# Mutating a minibinder against a bacterial cupin type-2 domain-containing protein

Target sequence: MFYNVLKAKDIIDIDHEKFEHKRLLEKDNSSLTIIGLKKDEIIDTHTSESDAAVYVIDGEIELHFDAEKFKLDKGEILMFKKDKEHKVLALKDSKFFLIKI

Starting binder, 86 residues: GEERERMVDEFVELLLSRELDVDEVRRAFERFMREFVRRFGHPGVDDEWLRDFLEFVNYRGMARAARAGDREELRRIVERRARLVQ

The site on the cupin spans strands and adjoining loops. From binder helix 3, F56 sits against target F19, I35, I43, H46 and L98, while W49 meets target H21 and F53 meets target F19. Binder D52 and E55 pair with target R23, and E55 also with target K100. On helix 5, binder R76, R80 and R81 form salt bridges to target D44.

All structures and outcomes here are computed, and none is confirmed by experiment.

## Round 1

Given V to T at position 45, the variant is expected to surpass the starting design in binding. This binder loop position has no stable target contact with either side chain. Elsewhere, binder H42, W49 and R83 gain contacts with target E17, E20 and K18 respectively, while binder R60 leaves target D83. The more polar threonine may act indirectly by adjusting the loop. This becomes the working design.

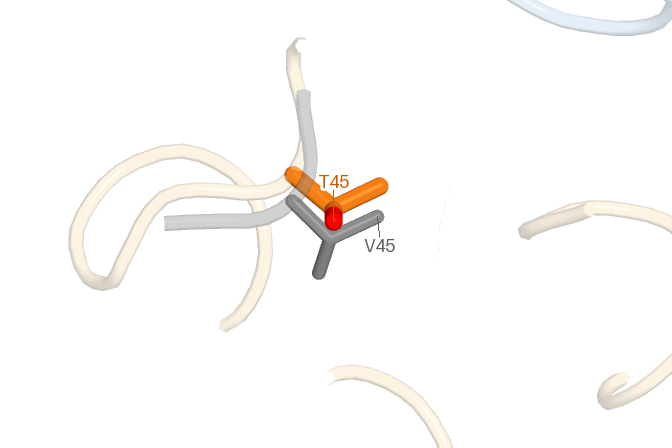
V to T at position 45, old side chain gray and new orange, with no target residue (otherwise blue) near enough to draw. In every panel, a dashed line is a polar contact in that particular model; some don't hold up in repeat predictions, and the text doesn't count them.

## Round 2

For D to N at position 52, F to H at 53 and R to Y at 81, the predicted interface is far worse than the working design's. Binder N52 keeps a hydrogen bond to target R23 but cannot form the salt bridge. H53 still meets target F19 and hydrogen-bonds to target H21, while Y81 only grazes target D44 and T45. Lost charge pairing or a more polar ring could be responsible. None is kept.

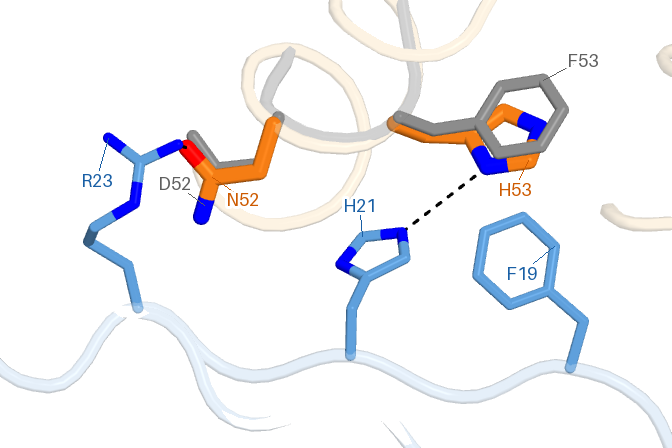
D to N at position 52 and F to H at 53, with target F19, H21 and R23.

## Round 3

Introduce L to A at position 14, R to H at 81 and V to I at 85, and predicted binding improves. Binder positions 14 and 85 make no lasting target contact. Positions 81 and 76 lose their salt bridges to target D44, while binder N58 gains a hydrogen bond to it. R81 therefore seems dispensable, though no single mutation can be credited. All three carry forward.

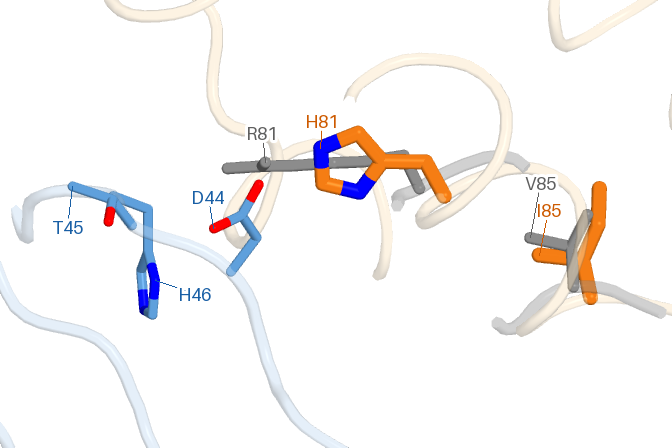
R to H at position 81 and V to I at 85, with target D44, T45 and H46.

## Round 4

Given F to W at position 53, E to L at 55 and R to S at 60, the variant is expected to fall far short of the working design. It cannot be placed reliably on the target. Leucine cannot replace binder E55's salt bridges to target R23 and K100, and tryptophan may crowd target F19 and H21. Binder R60, only marginally engaged beforehand, seems a less likely cause. The set is dropped.

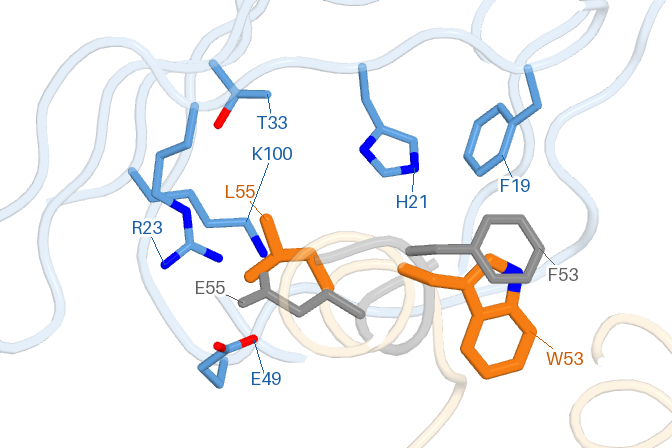
E to L at position 55 and F to W at 53, with target F19, H21, R23 and K100.

## Round 5

The predicted interface for R to E at position 76 is about equal to the working design's. Binder R76 has already let go of target D44, and glutamate finds no regular partner either, which may explain why reversing the charge matters little. R76 stays.

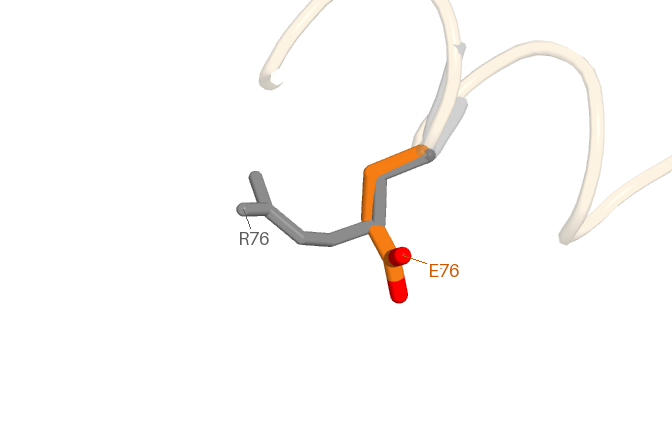
R to E at position 76, with no target residue within drawing range.

## Round 6

Introduce F to Y at position 53, N to A at 58 and I to L at 77, and predicted binding declines steeply, leaving no dependable placement. Alanine cannot make binder N58's side-chain hydrogen bonds, and tyrosine adds a hydroxyl to the ring that meets target F19 and H21. Either could hurt, whereas binder I77 only brushes target D44. The working design stands.

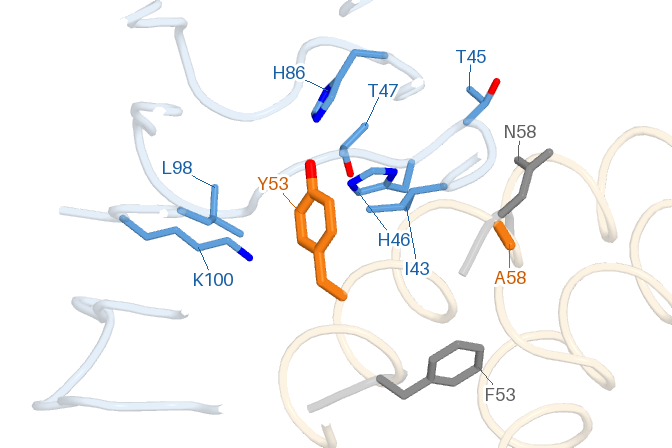
F to Y at position 53 and N to A at 58, overlaid on the earlier pose, with target I43, T45, H46 and L98.

## Round 7

Given R to E at position 31, the variant is expected to roughly match the working design. Neither side chain engages the target from binder helix 2, so the charge here probably counts for little. R31 is retained.

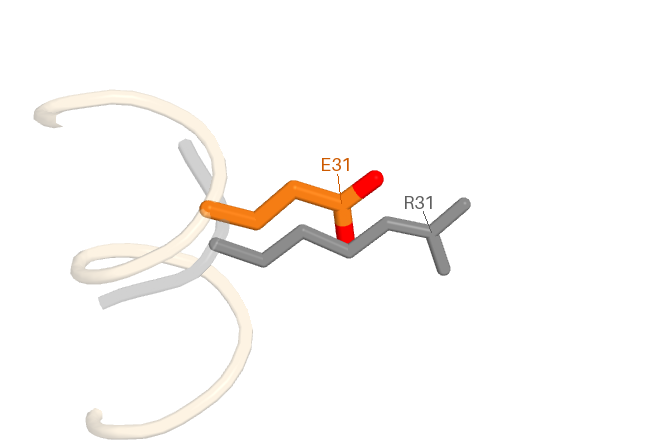
R to E at position 31, with no target residue close enough to show.

## Round 8

For H to I at position 42, F to Y at 53 and R to I at 83, the modelled interface is far worse. Binder position 42 trades its hydrogen bond to target E17 for contact with target K18. Position 83 loses both target K18 and a salt bridge to target E41. Binder Y53 stays against target F19 and H21, but binder N58's hydrogen bond to target D44 disappears. These polar losses plausibly add up, and the set is discarded.

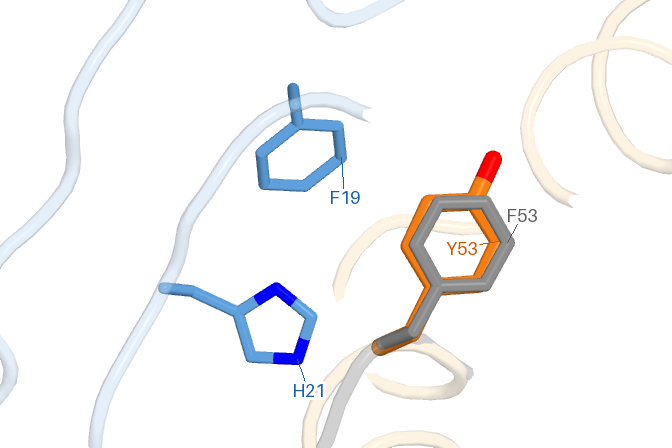
F to Y at position 53, with target F19 and H21.

## Round 9

Introduce D to W at position 52, F to M at 56 and I to N at 77, and predicted binding falls sharply, with no trustworthy bound arrangement. Tryptophan removes a charge partner of target R23, and flexible methionine may fill the hydrophobic patch around target I35, I43 and L98 less well than a flat ring. The effects cannot be separated, and nothing carries forward.

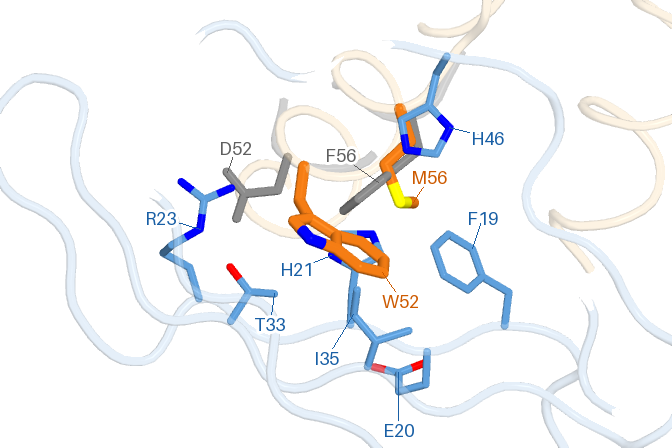
F to M at position 56 and D to W at 52, overlaid on the earlier pose, with target F19, R23, I35 and H46.

## Round 10

Given N to A at position 58 alone, the variant is expected to bind far less well than the working design. Binder N58 rests against target D44 and T45 and hydrogen-bonds to D44. With alanine, the binder has no convincing placement, suggesting that the amide anchors it to this target loop. This mutation could suffice to explain round 6. N58 stays.

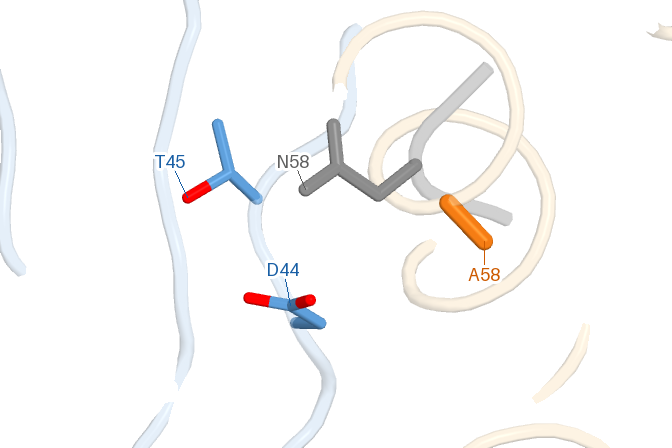
N to A at position 58, overlaid on the earlier pose, with target D44 and T45.

## Round 11

The predicted interface for H to E at position 42 is far worse than the working design's. Histidine hydrogen-bonds to target E17, whereas glutamate hardly reaches target E17 or K18, perhaps repelled by the former's negative charge. Binder R83 also loses its hold on target K18 and E41. H42 is kept.

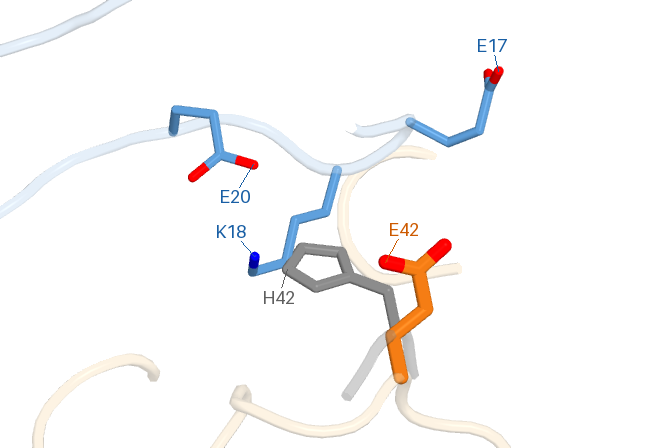
H to E at position 42, with target E17, K18 and E20.

## Round 12

Introduce E to G at position 19, F to Y at 53 and I to L at 77, and the result is a large decline in predicted binding. The mutated residues' own contacts are unchanged and do not explain it. Elsewhere, binder N58 loses its hydrogen bond to target D44, and binder R83 leaves target K18 and E41, suggesting a shift in how the binder sits. None is adopted.

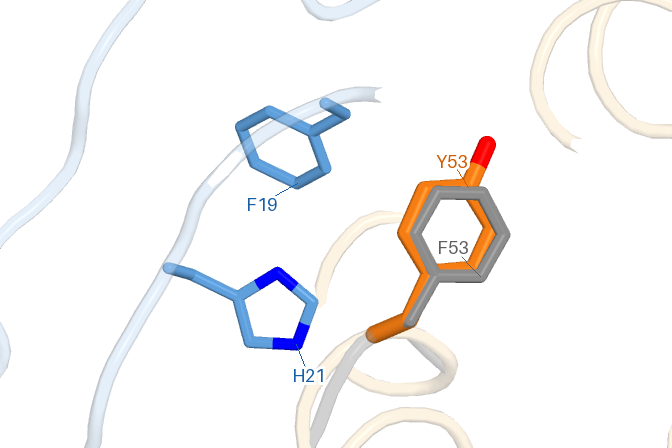
F to Y at position 53, beside target F19 and H21.

## Round 13

Given R to V at position 80, the variant is expected to bind about as well as the working design. Valine still touches target D44 but gives up the salt bridge and the contact with target I42. Binder R76 resumes pairing with target D44, which may compensate. R80 remains.

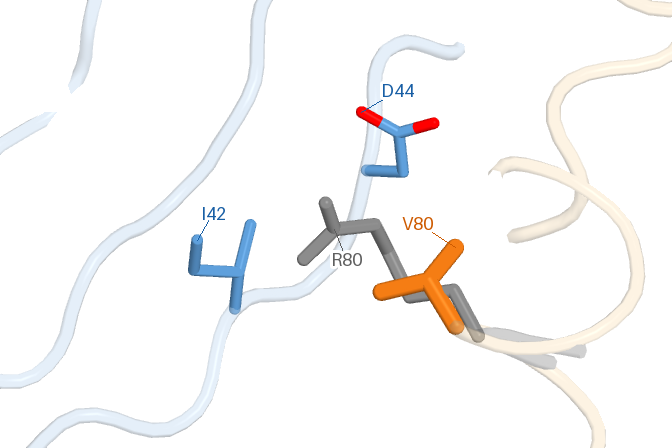
R to V at position 80, with target I42 and D44.

## Round 14

For W to A at position 49, the computed interface is far worse. Binder W49 lies against target H21 and hydrogen-bonds to it, including through the backbone, while alanine scarcely reaches it. Since even the backbone bond goes, the large ring probably holds this part of helix 3 against the target strand. W49 stays.

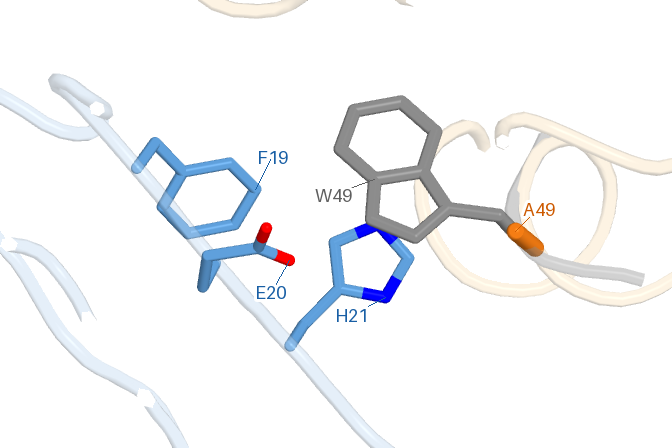
W to A at position 49, with target F19, E20 and H21.

## Round 15

Introduce V to A at position 37, and predicted binding improves. Neither residue has a persistent target contact from helix 2. Binder W49 regains contact with target F19, although binder R80 now lies near the like-charged target K87. The smaller side chain may let the helices settle differently. The mutation joins the working design.

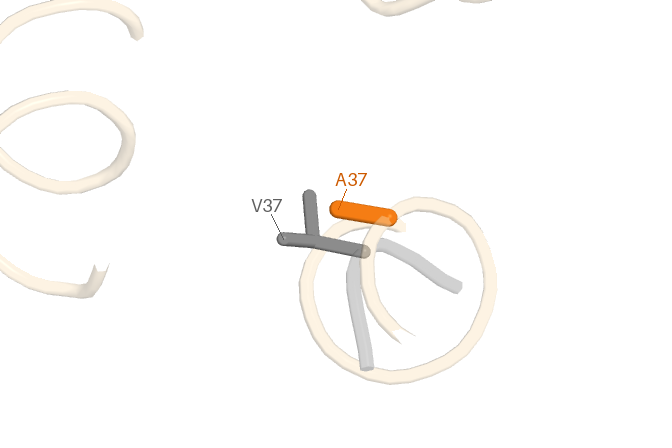
V to A at position 37, with no target residue near enough to draw.

## Round 16

Given I to V at position 77, L to V at 84 and Q to S at 86, the variant is expected to fall short of the working design. Binder V77 still skims target D44 and V84 still meets target F19, but S86 loses a faint contact with target E17. Binder W49 and R83 come away from target F19 and K18 respectively. The shorter side chains may loosen the fit, and they are not kept.

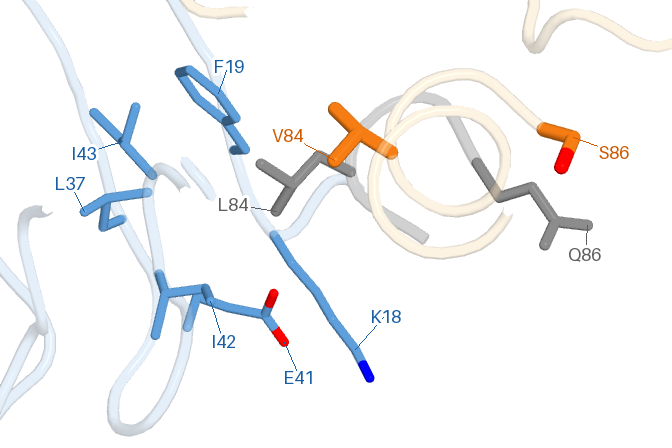
L to V at position 84 and Q to S at 86, with target K18, F19, L37 and I43.

## Final design

The best design comes from round 15 and is predicted to bind far better than the start, with a confidently modelled interface. Its new residues are A14, A37, T45, H81 and I85.

Final sequence: GEERERMVDEFVEALLSRELDVDEVRRAFERFMREFARRFGHPGTDDEWLRDFLEFVNYRGMARAARAGDREELRRIVERHARLIQ

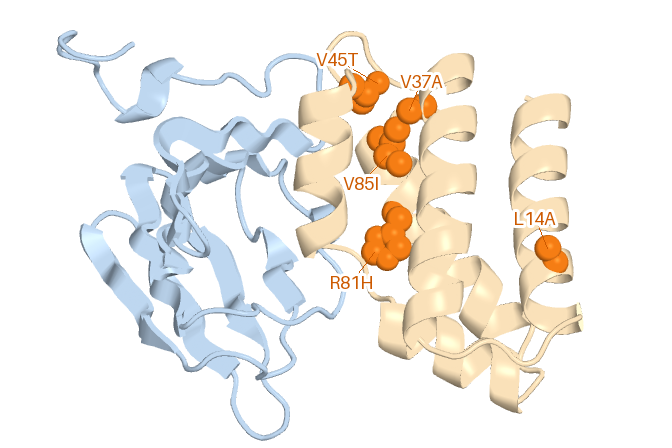
The final complex, target pale blue and binder pale orange, with side chains that differ from the start as orange spheres.

## What the target wants

The predictions favor an aromatic face on binder helix 3: W49 against target H21, F53 against target F19, and F56 in the patch around target I35, I43 and L98. Around it they favor polar partners: binder N58 for target D44, H42 for target E17, acidic D52 and E55 for target R23 and K100, and basic R83 for target E41. Single mutations support W49, N58 and H42, while the rest are inferred from contacts and grouped mutations.

The predictions tolerate charge reversal at binder positions 31 and 76 and valine at 80, and they favor T45 and A37 away from direct contact. They argue against alanine at 49 or 58 and an acid at 42. Replacing F53 with H, W or Y also looks risky, although each is tested only alongside other mutations.